The target is a Major tropism determinant N-terminal domain-containing protein from a marine sediment metagenome, possibly just one domain of it.

Target sequence: MKTISIRTGGTREGYKELAAGSGISIVENPTDVTISATGGGGGADIKSGNVSIVDGGNSAVTFATAFATTPNAVACFSDNKAAVDVIEIGGISTTGFTIYIKKGHGGQPHTHSVDWIATNAGDP

Starting nanobody, numbered sequentially like the target: QVQLQESGGGLVQAGGSLRLSCAASGNTGSLIFMGWYRQAPGKEREFVAGIVNGNLQFADSVKGRFTISRDNAKNTVYLQMNSLKPEDTAVYYCAAGDGSNGQFYWGQGTQVTVSS

All structures here come from models, and each effect on binding is predicted by scoring them rather than measured.

## Round 1: position 52

The edit is V to S at binder position 52, in CDR2. The starting design has no reliable placement on the target, so V52 has no known partners. The variant ranks worse. It is also unplaced, leaving no contacts to explain the drop.

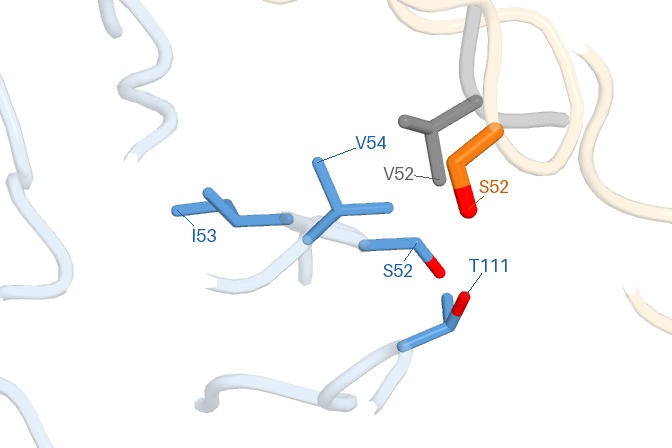
V to S at binder position 52 near target S52, I53, V54 and T111, with the old side chain gray, the new one orange and target residues blue. Only one of the repeated predictions is pictured each time, with dashes for its possible hydrogen bonds; the discussion ignores those that don't recur across predictions.

## Round 2: positions 33 and 104

The binder takes F to Q at position 33 (CDR1) and F to M at position 104 (CDR3), neither having defined contacts. Together the edits are predicted to diminish binding. The pose stays uncertain, and losing either aromatic ring could be responsible.

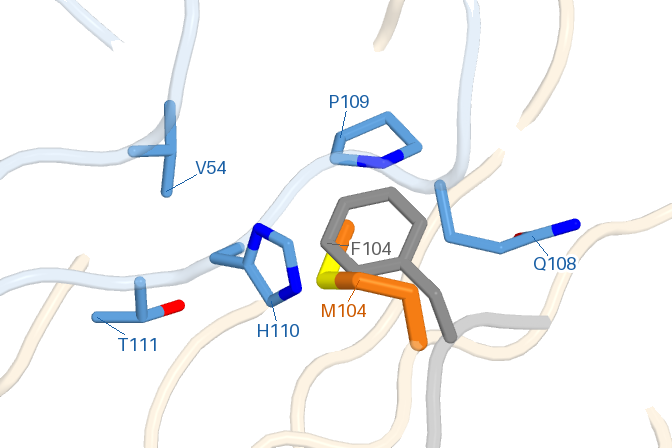
F to M at binder position 104, with target V54, Q108, P109, H110 and T111.

## Round 3: positions 59 and 104

This round pairs A to V at binder position 59 (CDR2) with F to R at position 104, again without known contacts. The result is inferior by the score. No dependable pose emerges, and the effects cannot be separated. The starting design remains the current lead.

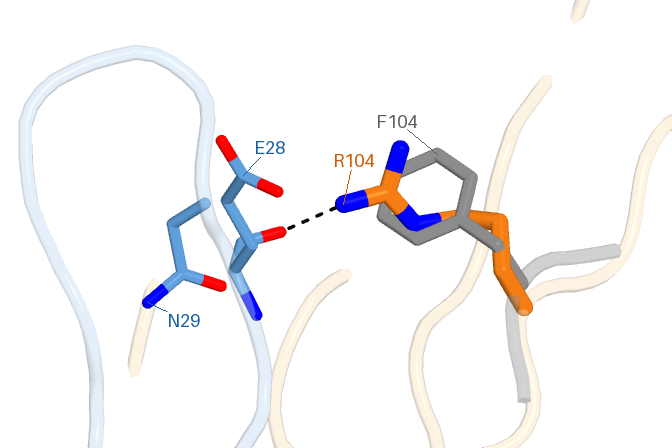
F to R at binder position 104, with the old binder laid onto the new pose and target E28 and N29 drawn.

## Round 4: position 57

The edit is Q to N at binder position 57, a CDR2 residue with no established partners. The variant outperforms the start in silico and becomes the current lead.

A credible pose now appears. Binder N57 hydrogen-bonds to the backbone of target S52 and V54 and rests against target I53 and V54. Asparagine is one methylene shorter than glutamine, which probably puts its amide in register with the exposed backbone of this strand.

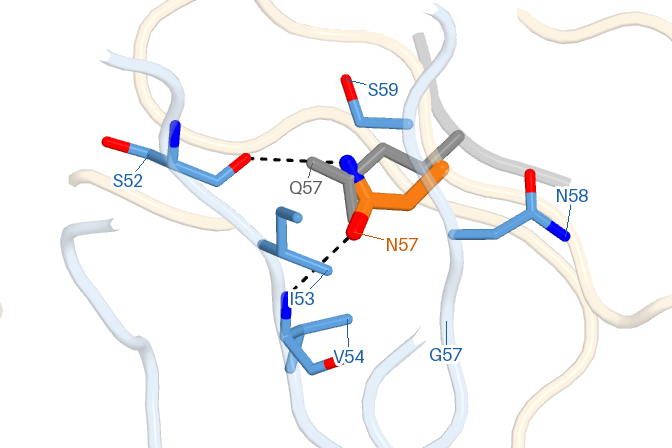
Q to N at binder position 57, with target S52, I53, V54, G57, N58 and S59.

## Round 5: position 57

Next comes N to D at binder position 57, replacing the amide that bonds to the backbone of target S52 and V54. This is a far poorer predicted binder, and N57 stays. The pose is no longer reliable. Aspartate has nearly the same shape, but its charged side chain cannot donate a hydrogen bond, as this site seems to require.

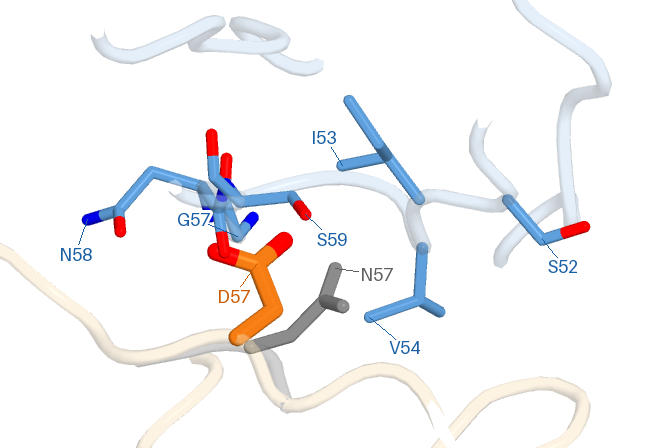
N to D at binder position 57, with the variant laid onto the earlier pose beside target S52, I53, V54, G57, N58 and S59.

## Round 6: position 58

The edit is F to A at binder position 58, in CDR2, whose backbone hydrogen-bonds with target N58, including to its backbone. The variant ranks far worse and is dropped. It loses its defined placement. Alanine could make the same backbone bonds, so contacts do not explain this; the ring may support the binder's local fold.

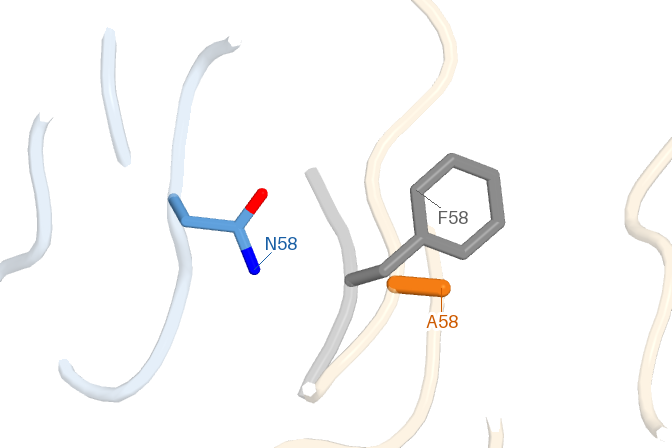
F to A at binder position 58, with target N58.

## Round 7: position 52

Here the edit is V to N at binder position 52, where valine now sits against target S52, I53 and T111. It is predicted to diminish binding sharply, so V52 is kept. The model cannot settle on a pose. Considering the serine of round 1 too, this spot probably favors a nonpolar side chain.

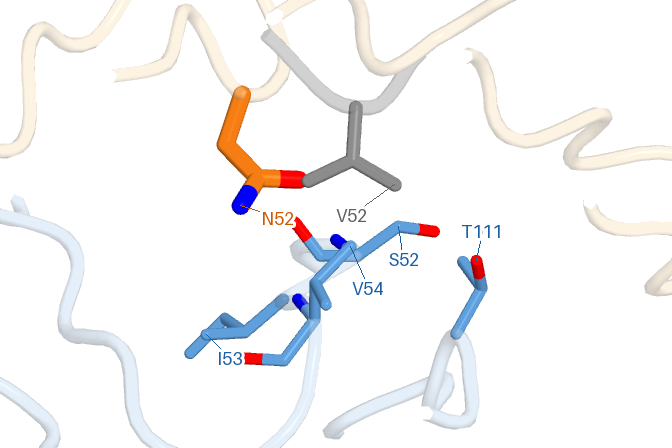
V to N at binder position 52, with target S52, I53, V54 and T111.

## Round 8: position 104

The edit is F to W at binder position 104, whose ring contacts target P109. The variant is superior by the score and takes over as the current lead.

Binder W104 spreads across target Q108, P109 and T111 and hydrogen-bonds to the backbone of P109, while binder V52 loses touch with target I53. The indole's broader face and NH donor likely account for the gain. Methionine and arginine, tried earlier only alongside other edits, lack such a ring.

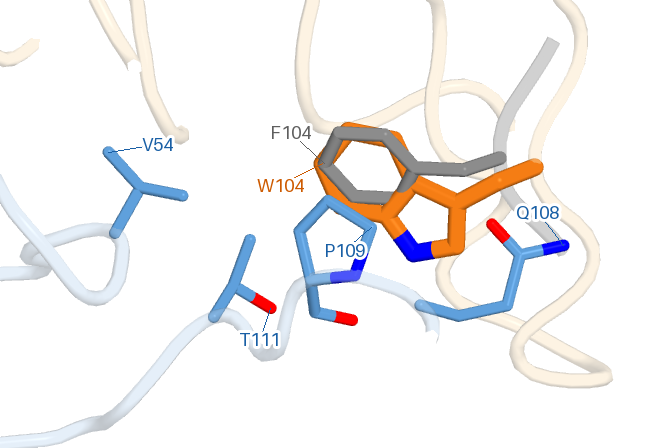
F to W at binder position 104, with target V54, Q108, P109 and T111.

## Round 9: position 57

N to Q at binder position 57 restores the original residue, in place of the asparagine bonded to the backbone of target S52 and V54. The variant underperforms badly in silico and is set aside. Even with binder W104 present, the pose becomes uncertain, suggesting that the amide's reach matters as much as its chemistry.

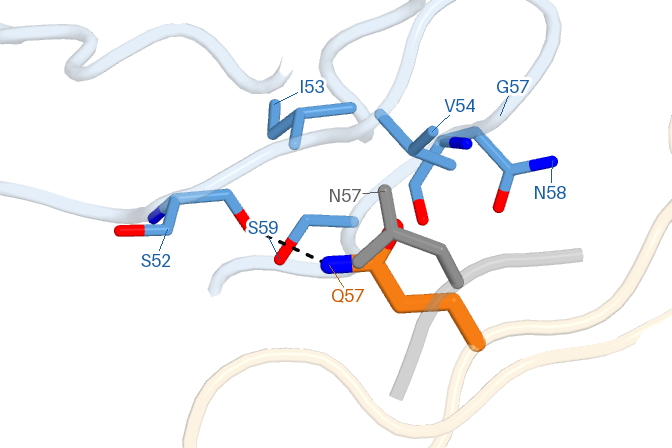
N to Q at binder position 57, with target S52, I53, V54, G57, N58 and S59.

## Round 10: position 57

The edit is N to I at binder position 57, where asparagine adds contact with target I53 and V54 to its hydrogen bonds. The design ranks far worse, and N57 remains. No trustworthy pose survives. Isoleucine might suit those nonpolar neighbors, but it offers the target backbone no polar partner, which appears to matter more.

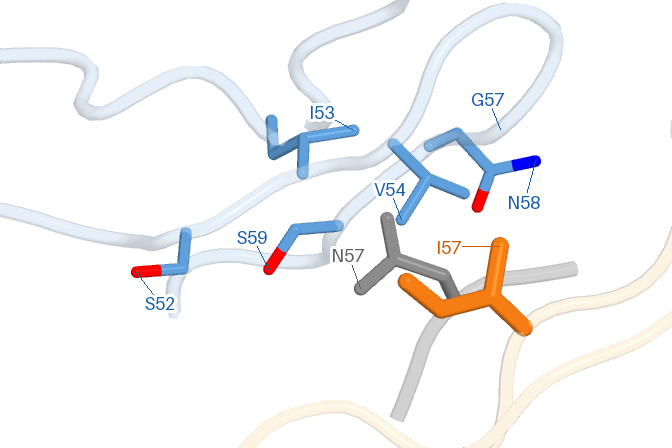
N to I at binder position 57, with target S52, I53, V54, G57, N58 and S59.

## Round 11: positions 55 and 59

The binder's CDR2 receives N to F at position 55 and A to V at position 59. N55 hydrogen-bonds to target S59 and the backbone of target S52, while A59 only grazes target G56 and N58. The pair is predicted to boost binding, and both edits enter the current lead.

Binder F55 gives up those bonds to lie across target N50, V51 and S52, and binder V59 remains marginal. Covering the strand with a ring is a plausible benefit, but neither edit is tested alone.

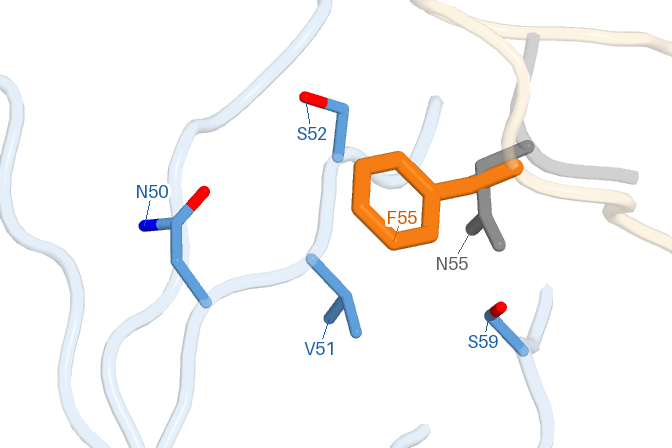
N to F at binder position 55, with target N50, V51, S52 and S59.

## Round 12: position 59

The edit is V to I at binder position 59, which just brushes target G56 and N58. This gives a better predicted binder, now the current lead.

Isoleucine's own contacts are equally faint. Elsewhere, binder V52 regains target I53, and binder K63 loses a hydrogen bond to target T98. The benefit may be indirect, through a small shift in how CDR2 sits.

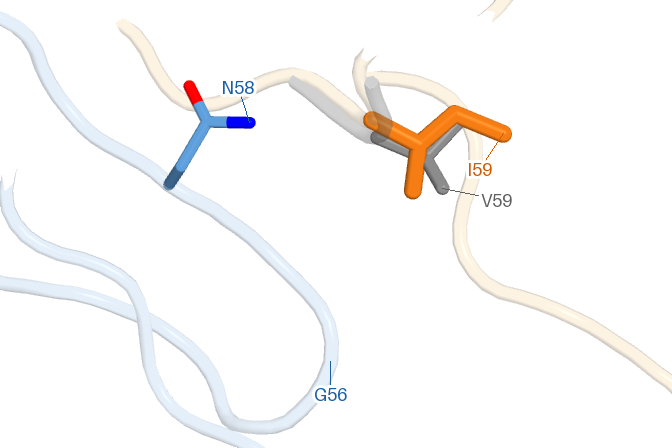
V to I at binder position 59, with target G56 and N58.

## Round 13: position 55

F to L at binder position 55 replaces the ring that, in the current lead, lies against target V51 and S52. The variant is markedly inferior by the score, so F55 stays. Its placement is unresolved. Leucine has neither phenylalanine's flat face nor the earlier asparagine's hydrogen bonds, so hydrophobicity alone seems insufficient.

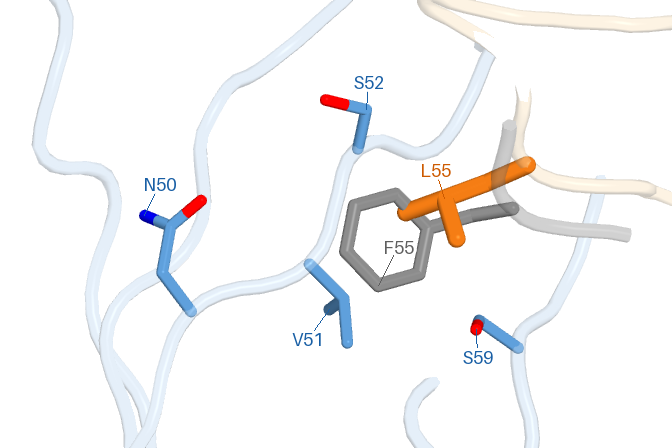
F to L at binder position 55, with target N50, V51, S52 and S59.

## Round 14: position 59

The edit is I to P at binder position 59, on the fringe of target G56 and N58. It underperforms by a wide margin in silico and is not kept.

Proline keeps the same faint contacts, but binder V52 leaves target I53, binder L56 loses its backbone hydrogen bond to target S59, and binder K63 loses its bond to target N58. Proline's constrained backbone probably distorts the surrounding segment.

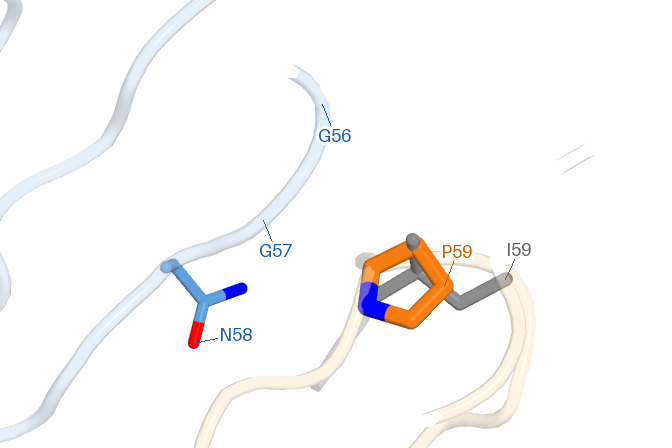
I to P at binder position 59, with target G56, G57 and N58.

## Round 15: positions 53 and 55

This round combines N to S at binder position 53 with F to Y at position 55, both in CDR2. N53 touches and hydrogen-bonds to target S52, and F55 covers target V51 and S52. The combination ranks worse, and neither edit is carried forward.

Binder Y55 keeps the ring contacts, also reaching target N50 and bonding to its backbone, but binder S53 hardly meets target S52. That weakened contact could outweigh the new bond, though tyrosine may carry its own cost.

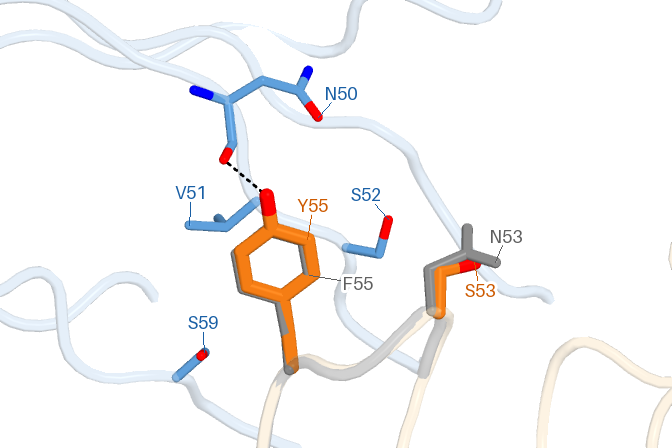
F to Y at binder position 55 and N to S at position 53, with target N50, V51, S52 and S59.

## Round 16: position 97

The edit is G to H at binder position 97, a CDR3 residue without steady target contact. The variant ranks about the same, so the current lead stands.

Binder H97 meets target T111 and hydrogen-bonds to it, and binder F47 gains contact with target G56, but binder I32 loses T111. The gains and the loss may simply cancel.

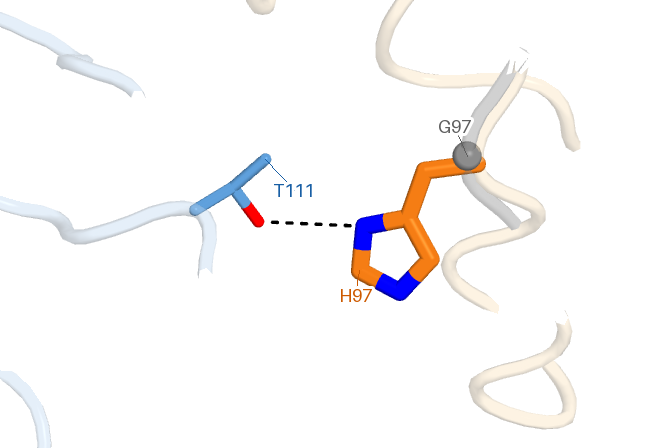
G to H at binder position 97, with target T111.

## Round 17: position 56

The edit is L to R at binder position 56, in CDR2, which hydrogen-bonds to target S59 through its backbone. Arginine is predicted to diminish binding greatly and is discarded. The backbone bond persists, so contacts leave the drop unexplained; leucine may help shape the binder's loop.

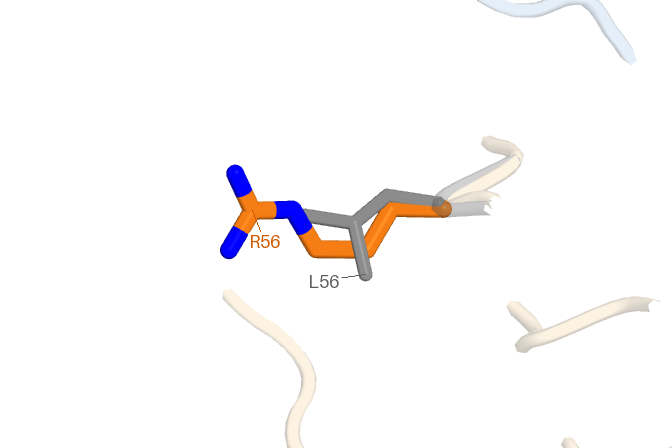
L to R at binder position 56, with no target residue close enough to be drawn.

## The resulting design

The best design is the one from round 12, carrying F55, N57, I59 and W104. It ranks far better than the start, and its predicted interface is moderately confident.

Final sequence: QVQLQESGGGLVQAGGSLRLSCAASGNTGSLIFMGWYRQAPGKEREFVAGIVNGFLNFIDSVKGRFTISRDNAKNTVYLQMNSLKPEDTAVYYCAAGDGSNGQWYWGQGTQVTVSS

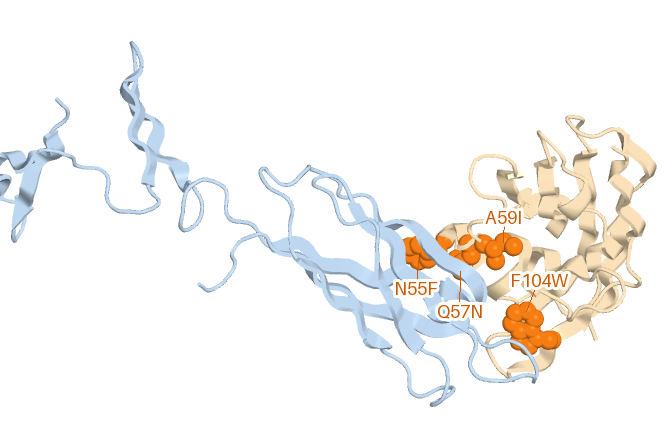
The whole final complex, with the target pale blue, the binder pale orange and side chains that differ from the start as orange spheres.

The predictions favor a binder whose CDR2 follows the target strands spanning V51 to S59. Binder position 57 wants asparagine, a short, neutral amide that bonds to the backbone of target S52 and V54. Around it, the models favor nonpolar V52 and the flat ring of F55 on the binder, with N53 bonding to target S52. Binder L56 and F58 bond through their backbones, yet their side chains also seem to matter, and isoleucine does best at binder position 59 despite little direct contact.

On the target's Q108 to T111 stretch, the predictions favor a large aromatic donor, binder W104, with framework Y37 and W106 also meeting target P109. Binder F33 and F47 cover target V54, and binder D60 and K63 bond to target N58, though none of these is tested alone.

In the binder, the predictions argue against a charged, longer or purely nonpolar residue at 57, polar residues at 52, leucine at 55, arginine at 56, alanine at 58 and proline at 59.